The target is bacterial 2,3-bisphosphoglycerate-dependent phosphoglycerate mutase.

Target sequence: MKTLTLLRHAKSGWDDTVARDFDRPLNAKGRKAAQVVGAHLRELGLSFDHIVASPAERVVQTIADVAAGYRQPIEPAWDKRLYLASSATLLDVARESPADAERLLMIGHNPGLEDFVLLLMGSGDPALVREAELKYPTATLAELTFDVDDWTALAPAIGTLTRFIRPRDLDPALGPSEE

Starting binder sequence: QDDDDDEEEEEILIEWIRRRRRIIEFLMEELERAEESEDGDGGRRRVEALKKAIERLWRRAFRKFAALESEETDDEMEEDREEEREWIEDQRAQ

In silico complex, binder last:
């Protein structure tokens, strides 16, 4: 059994000193959400033996804040292919994971992450499936399990959605707000 | 300004539709393979899972369209628009 956990970076903002999307930082709400998600990972006792992440600044900052709440280091392999990746690229990256890795974490961006969940999801708790079909918010964690022995066997619609955890599920103040 | 915003929203929607179409085509190819090799309960469950995945993607497309007609926005929608915009530009540069 292989477990894939997907994390979308936390909410970002614009800083007048930032010229490139790659360099956009988290905003205050995003930093809080990432810390809360990290604390929740600690409460659940979740761990990861292979971690791959986009090197975009908002992902770097998300990992730092999740690690603070988690109270354990999160040390990813940085992979530029995850920056604004398509679902096809995400699948390729996941399939390259070491055969002995059992708990993979991938941290990246929409629209690719949202598409990737929908591509892989074959079954799951109806309530979780419904939420994943609606939207993949920032700082949201999706967990899928696969009855496979090797990541190269990862394929469309063979995953079971086992967790879909949004910041609003942990603190209602972290849900969407009107602009 | 308003005309430029309308054109940008249309481009984002068109690309969103294209991405969903590509995913559905991928799933349909997998479904054809599964139906050709289907045997037993495991194969039947695979076929049913693929059909449900295709249905979910179509259902999501209709919900996306309805949300755009509301013209309400929130900070998560603005984040999605920002990443969609950058994704489109990144794909064009490749």
């Amino acid at each position: 059994m292989k477990t894939l956990t997907l994390l979308r970076h936390a909410k970002s903002g614009w800083d007048d000193t930032v010229a490139r999307d790659f360099d956009r930082p988290l905003n205050a709400k995003g930093r809080k959400a990432a810390q809360v998600v990290g604390a929740h990972l600690r409460e659940l006792g979740l761990s990861f033996d292979h971690i791959v992440a986009s090197p975009a600044e908002r992902v770097v900052q998300t990992i730092a804040d999740v690690a603070a709440g988690y109270r354990q280091p999160i040390e990813p392999a940085w992979d530029k292919r995850l920056y604004l990746a398509s679902s096809a690229t995400l699948l390729d990256v996941a399939r390259e994971s070491p055969a002995d890795a059992e708990r993979l974490l991938m941290i990246g961006h929409n629209p690719g992450l949202e598409d990737f969940v929908l591509l892989l999801m074959g079954s799951g708790d109806p309530a979780l499936v419904r939420e994943a079909e609606l939207k993949y918010p920032t700082a949201t964690l999706a967990e899928l399990t696969f009855d496979v022995d090797d990541w190269t066997a990862l394929a469309p619609a063979i995953g079971t959605l086992t967790r879909f955890i949004r910041p609003r599920d942990l603190d209602p103040a972290l849900g969407p707000s009107e602009e | 300004q308003d005309d430029d915003d309308d054109e940008e929203e249309e481009e984002i929607l068109i690309e969103w539709i294209r991405r969903r179409r590509r995913i559905i085509e991928f799933l349909m190819e997998e479904l054809e393979r599964a139906e050709e090799s289907e045997d037993g309960d495991g194969g039947r469950r695979r076929v049913e899972a693929l059909k449900k995945a295709i249905e979910r993607l179509w259902r999501r497309a209709f919900r996306k369209f309805a949300a755009l007609e509301s013209e309400e926005t929130d900070d998560e929608m603005e984040e999605d628009r920002e990443e969609e915009r950058e994704w489109i530009e990144d794909q064009r540069a490749q």

All structures and outcomes here are computed predictions, not measurements.

What does Arg56Phe + Arg60Trp + Glu76Ala + Glu82Met do to the starting binder? Its Arg56 and Arg60 form salt bridges with target Glu133 and Glu114 respectively, Glu76 pairs with target Lys11, and Glu82 lies near the like-charged target Asp21. Computed binding goes down sharply, and the model cannot place the binder reliably. Losing charge pairs on two helices is a plausible cause, though no single mutation can be blamed. The start remains the working design.

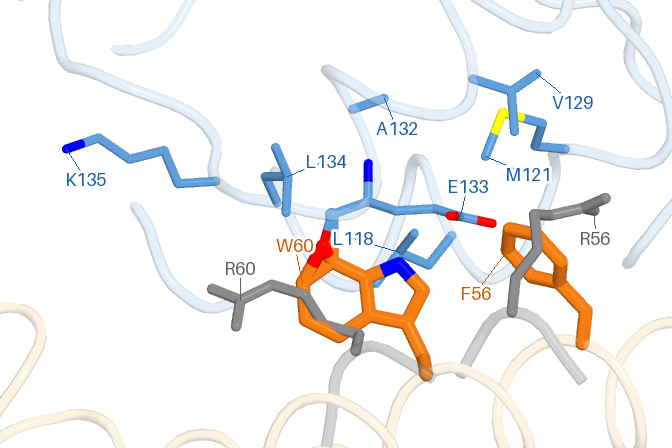
Arg56Phe and Arg60Trp near target Met121, Glu133 and Leu134, with old side chains gray, new ones orange and target residues blue. Here and below, any dashes link polar atoms that lie close in one sampled model; only those that persist from model to model count as bonds in the text.

How does Phe26Val fare, in the first helix, where the ring rests on target Leu119 and Pro156? Predicted affinity is about unchanged. Valine only grazes those residues, which suggests that a large side chain is not essential here. The mutation is not kept.

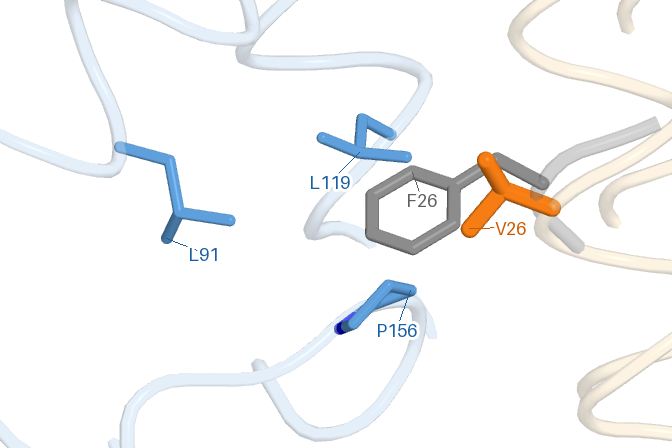
Phe26Val beside target Leu91, Leu119 and Pro156.

What about Arg56Glu + Asp75Phe? Besides Arg56's pairing with target Glu133, this alters Asp75's salt bridges to target Lys11 and Lys29 and its hydrogen bonds to Ser177. The variant scores far below the working design and is dropped. The binder sits differently, and neither new residue holds a contact. An acid facing an acid, and a ring between lysines, are both likely poor matches.

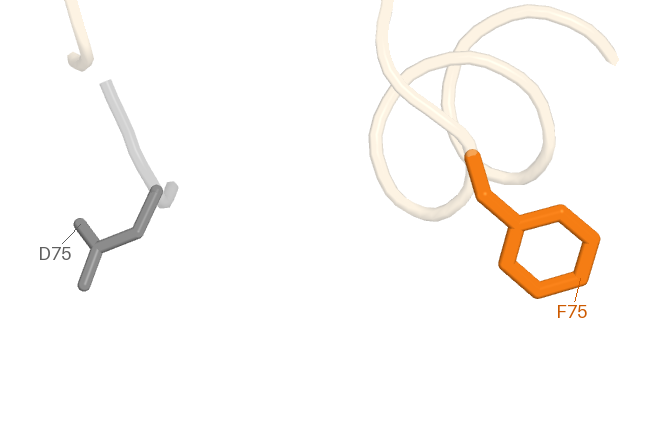
Asp75Phe, with the earlier binder overlaid on the variant's pose and no target residue near enough to draw.

What follows from Arg20Tyr + Ile23Thr + Glu76Thr + Glu83Met? Arg20 pairs with target Glu114 and Asp115, Ile23 rests on Asp115, and Glu76 bonds to target Lys11 and Thr138. Glu83 engages target Arg8, Arg58, His9 and His109. The modelled interaction gets much weaker, so the set is discarded. The binder shifts, Tyr20 and Thr23 only brush the target, and Thr76 and Met83 have no lasting contact. Neutral side chains probably cannot satisfy that basic pocket.

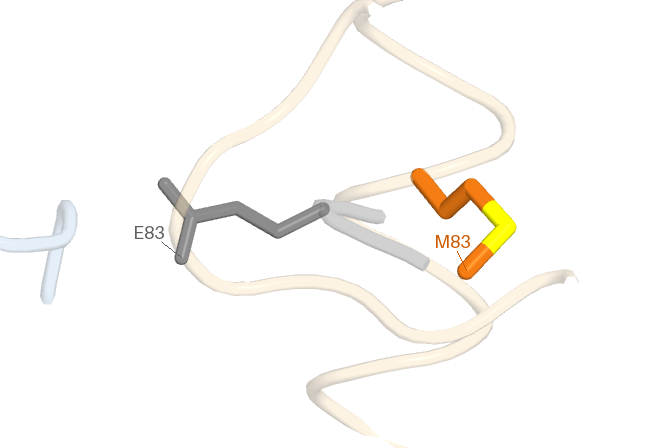
Glu83Met, with the earlier binder overlaid on the variant's pose and no target residue within drawing range.

And Arg20Ala alone, removing the salt bridges to target Glu114 and Asp115? Predicted affinity increases, and this becomes the working design. Ala20 makes no steady contact, but binder Arg60 now lies against target Glu114 and hydrogen-bonds to its backbone, leaving Leu134. The two arginines may have been competing for one acidic patch.

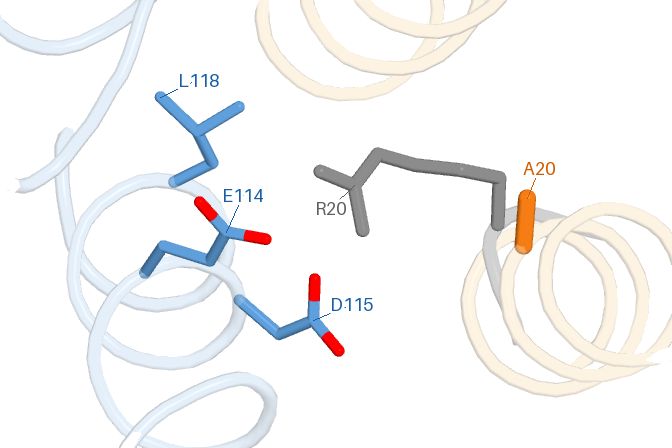
Arg20Ala near target Glu114, Asp115 and Leu118.

What happens with Arg46His + Asp90Tyr? Arg46, in the second helix, hydrogen-bonds to the backbone of target Pro156, while Asp90, in the third, hardly reaches target Leu84. Computed binding goes up, and both are carried forward. His46 keeps the hydrogen bond and lies against target Ala157 and Ile158, while Tyr90 covers target Tyr83 and Leu84. Both rings plausibly bury more nonpolar surface, though their contributions cannot be separated.

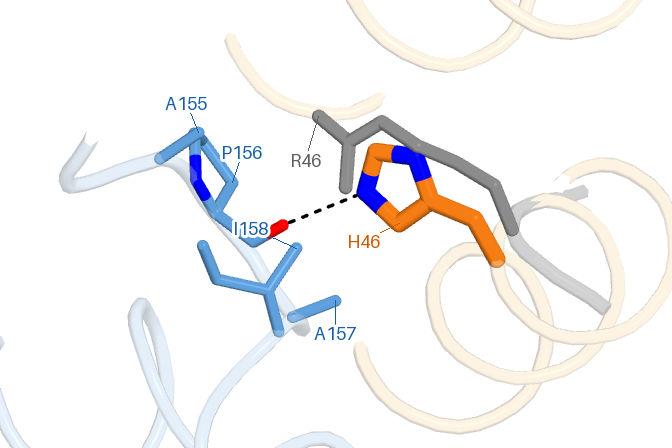
Arg46His beside target Pro156, Ala157 and Ile158.

How does the design respond to Arg60Met? This arginine now bonds to the backbone of target Glu114, pairs with Asp115 and touches Leu118. The variant is far less likely to bind, by the model, and arginine stays. Methionine contacts target Leu118 and Glu133 but loses the polar bonds. Since this mutation comes alone, it is good evidence that a long nonpolar chain cannot replace the charged group here.

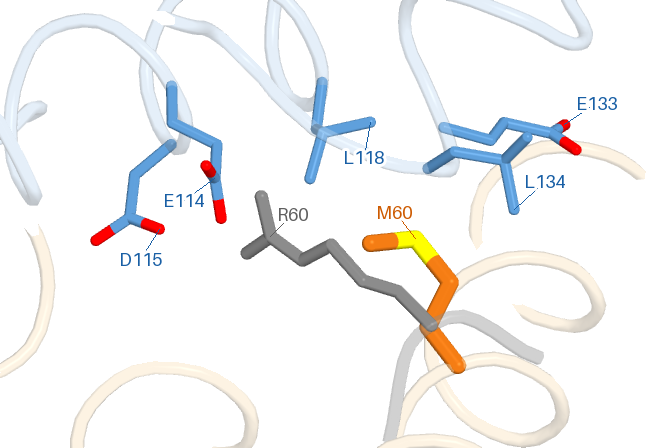
Arg60Met among target Glu114, Asp115, Leu118 and Glu133.

What does Ile23Lys + Tyr90Val bring, given that Ile23 rests on target Asp115 and Tyr90 on target Tyr83 and Leu84? Predicted affinity decreases steeply, and neither is adopted. Lys23 gains a salt bridge to Asp115, but binder Arg60 loses its bond to target Glu114, and Val90 reaches only Leu84. Renewed crowding of positive charge, reduced packing, or both may be responsible.

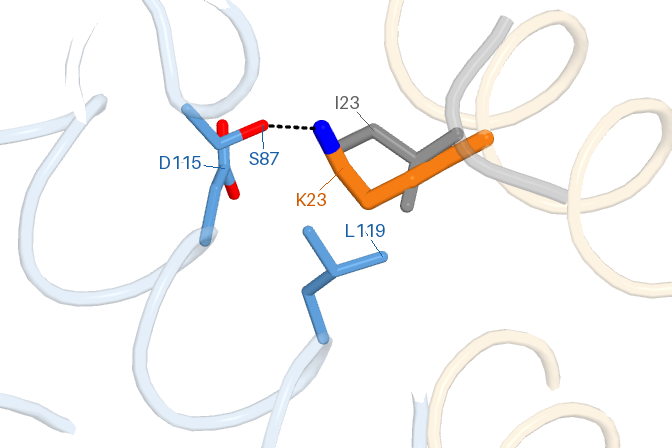
Ile23Lys near target Ser87, Asp115 and Leu119.

What is the effect of Glu76Asp, where the glutamate currently lies against target Pro137 and Pro176? It scores level with the working design and is not retained. Aspartate pairs with target Lys11 and Lys135 and still touches Pro176. Either acid seems to suit these basic surroundings.

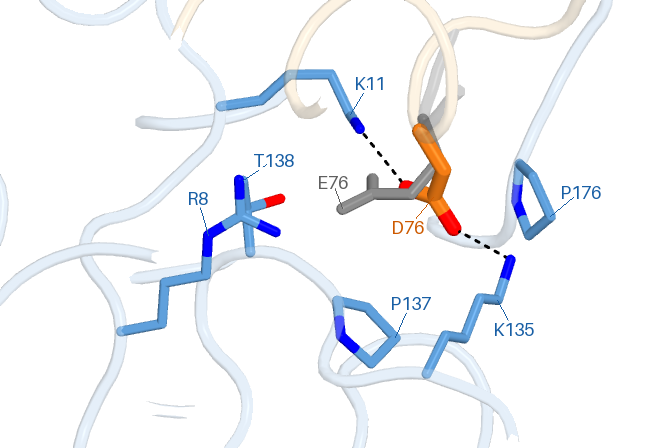
Glu76Asp among target Lys11, Lys135, Pro137 and Pro176.

Where does Arg63Phe + Trp87Phe lead? Arg63 pairs with target Glu133 and touches Leu134, while Trp87 hydrogen-bonds to the backbone of target Leu84 and Ala85 and rests on Leu84, Ser86 and Pro111. Computed binding holds about steady, leaving the working design as it is. Phe63 keeps Leu134 and Phe87 keeps the tryptophan's packing, suggesting that the lost polar bonds matter little.

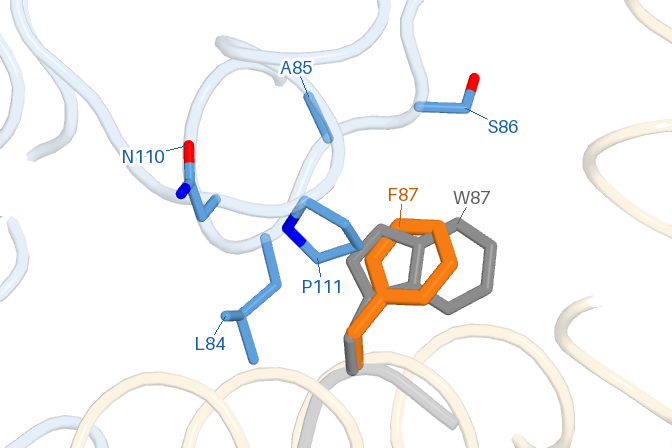
Trp87Phe beside target Leu84, Ala85, Ser86 and Pro111.

What comes of Glu9Arg + Gly42Glu + Lys52Leu + Glu86Ala? Only Glu86 has a steady contact, against the like-charged target Asp21. The modelled interaction gets stronger, and all four enter the working design. Ala86 still touches Asp21, binder Glu79 regains a salt bridge to target Arg24, and binder Glu82 hydrogen-bonds to target Trp14. Relief of repulsion is the likeliest explanation, but the other mutations, although still off the interface, could help the binder's own fold.

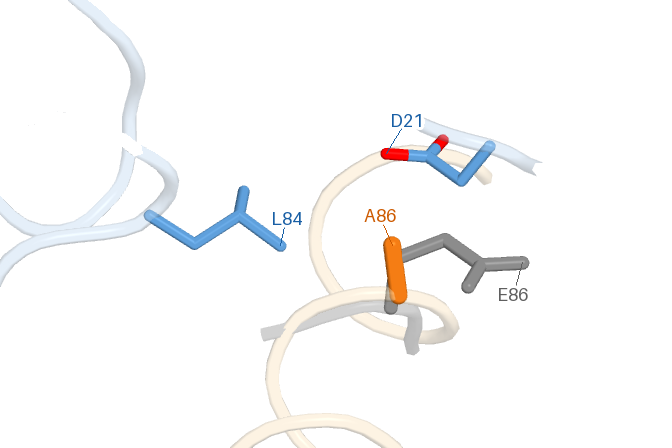
Glu86Ala near target Asp21 and Leu84.

How about Asp80Glu + Trp87Tyr, when Asp80 pairs with target Arg8 and Lys135, and Trp87 covers target Leu84, Ala85, Ser86 and Pro111? Predicted affinity barely moves, and the pair is set aside. Glu80 keeps Arg8 and hydrogen-bonds to target Asn110, but loses Lys135 and approaches the acidic Glu114. Tyr87 retains Leu84 and Pro111. The gains and losses may cancel.

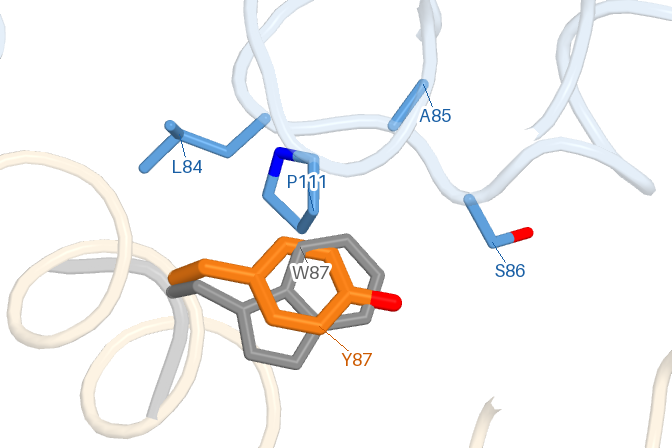
Trp87Tyr with target Leu84, Ala85, Ser86 and Pro111.

What results from Leu50Gly + Ala53Lys + Glu79Ile + Ala86Val? Leu50 rests on target Pro156 and Ala157, Ala53 grazes target Leu118, Glu79 bonds to target Ser12 and Arg24, and Ala86 touches target Asp21. Computed binding goes down a long way, and the set is rejected. Gly50 loses contact, as does binder His46, and Ile79 merely touches target Lys11. Val86 stays on Asp21, while Lys53 bonds to the backbone of target Met121. Lost packing, a helix loosened by glycine and the missing acid could all contribute.

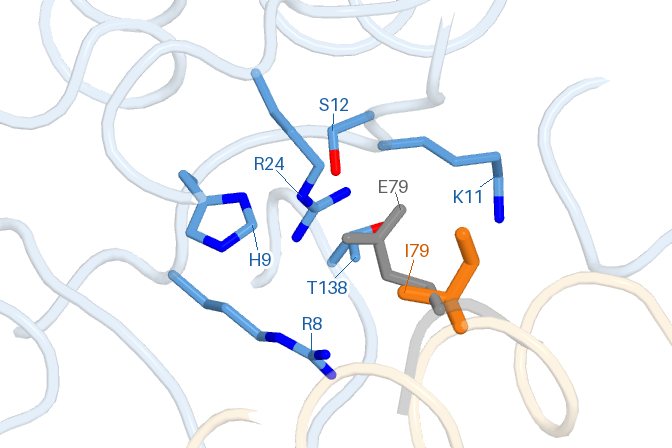
Glu79Ile near target Lys11, Ser12, Arg24 and Thr138.

What does Trp87Tyr do by itself, on the target patch from Leu84 to Ser86 and Pro111? The variant is about as likely to bind, by the model, so tryptophan stays. Tyrosine again holds Leu84 and Pro111, apparently enough for a ring here. The result also implies that Asp80Glu was roughly neutral.

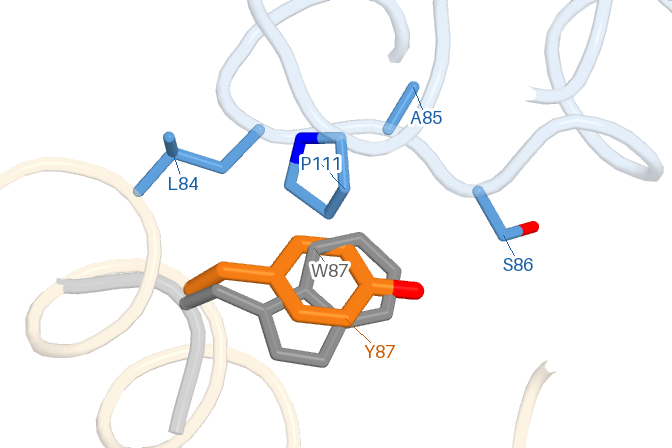
Trp87Tyr alone, beside target Leu84, Ser86 and Pro111.

How does Ile23Leu + Arg56Glu + Leu57Asp + Asp80Leu turn out? Ile23 touches target Asp115, Arg56 lies along target Met121, Val129 and Glu133, Leu57 meets target Leu118, and Asp80 pairs with target Arg8 and Lys135. The modelled interaction gets far weaker, with no dependable placement, and nothing is kept. The step probably mismatches both regions, putting acids against nonpolar and acidic surface while removing one from a basic site.

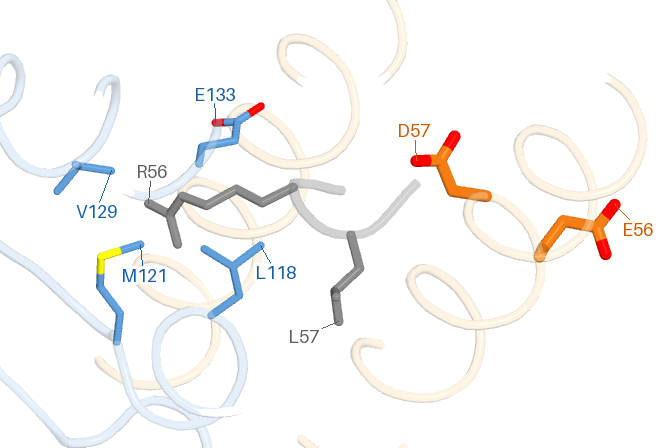
Arg56Glu and Leu57Asp, overlaid on the earlier design's pose, near target Leu118, Met121, Val129 and Glu133.

What about Ala49Ser + Arg56Lys + Asp75Glu + Glu83Asp? Ala49 touches target Gly122, Arg56 spans target Met121, Val129 and Glu133, Asp75 bonds to target Lys29 and Ser177, and Glu83 engages target Arg8, Arg58, His9 and His109. This variant scores below the working design and is not adopted. Ser49 adds a hydrogen bond and Glu75 keeps the aspartate's partners. However, Lys56 retains only Glu133, and Asp83 pairs with target Arg8 and Arg24 without reaching the histidines. Either loss might matter, but this step cannot separate them.

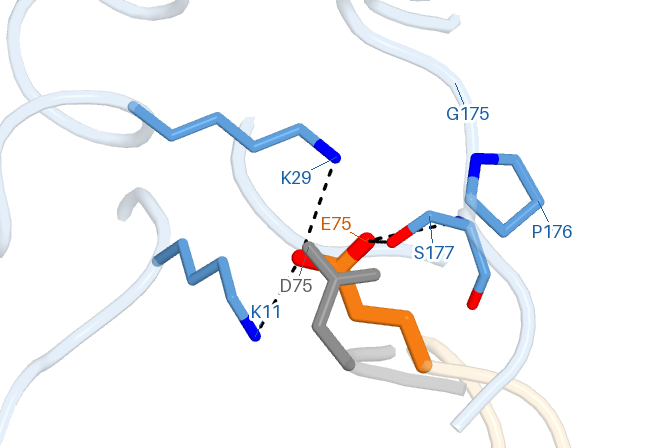
Asp75Glu among target Lys11, Lys29, Pro176 and Ser177.

What happens when the third helix's acids are shortened by Glu76Asp + Glu79Asp + Glu82Asp + Glu83Asp? Their target partners include Arg8, Lys11 and Thr138 for Glu76, Ser12 and Arg24 for Glu79, Trp14 for Glu82, and the arginines and histidines for Glu83. Predicted affinity stays about the same, and the glutamates remain. Hydrogen bonds disappear and Asp82 has little contact, but Asp76 pairs with target Lys135, Asp79 with Lys11, and Asp83 with Arg8, Arg24 and Arg58. Charge seems to matter more than length, so Glu83Asp alone is a doubtful explanation for the previous decline.

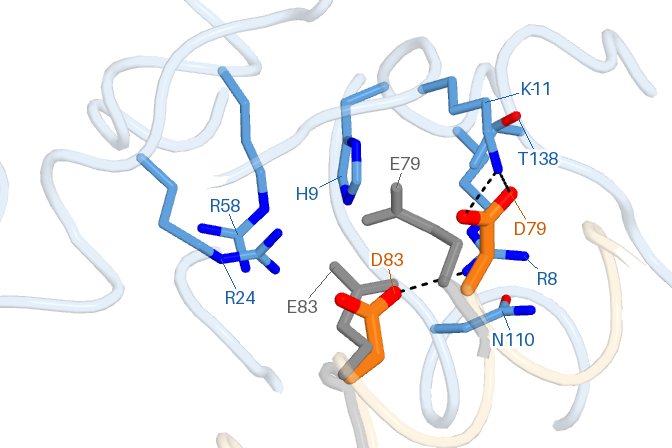
Glu79Asp and Glu83Asp near target Arg8, Lys11, Arg24 and Arg58.

Which design comes out best? It is the working design carrying Glu9Arg + Arg20Ala + Gly42Glu + Arg46His + Lys52Leu + Glu86Ala + Asp90Tyr. Its computed binding is far above the start's, and its interface is confidently predicted.

Final binder sequence: QDDDDDEEREEILIEWIRRARRIIEFLMEELERAEESEDGDEGRRHVEALKLAIERLWRRAFRKFAALESEETDDEMEEDREEERAWIEYQRAQ

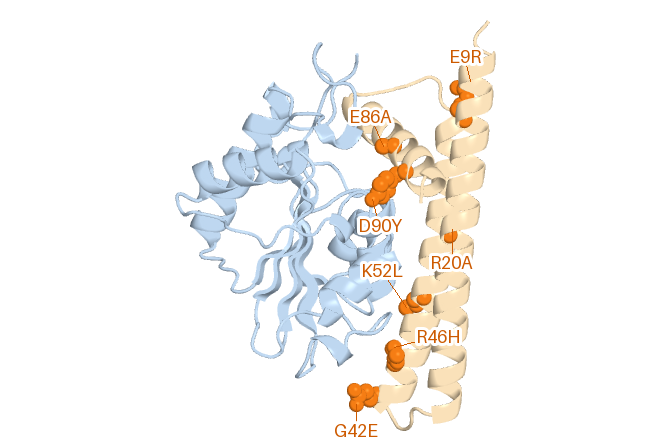
The whole final complex, with the target pale blue, the binder pale orange and side chains that differ from the start as orange spheres.

What does this target want from a binder? The predictions favor acids at binder positions 75, 76, 79, 80 and 83, facing the basic region around target Arg8, Lys11, Arg24, Lys29, Arg58 and Lys135, with some freedom between aspartate and glutamate. They favor Arg60 against target Glu114 and Asp115, with a small neutral residue at binder position 20, and an aromatic ring at 87 over target Leu84 and Pro111.

Evidence from combined mutations also supports binder Arg56 near target Glu133, His46 and Leu50 near target Pro156 and Ala157, Leu57 on target Leu118, and Tyr90 on target Tyr83 and Leu84. The modelled results argue against stripping charge from position 60 or the acidic helix, and more tentatively against extra positive charge beside Arg60 or acids at binder positions 56, 57 and 86.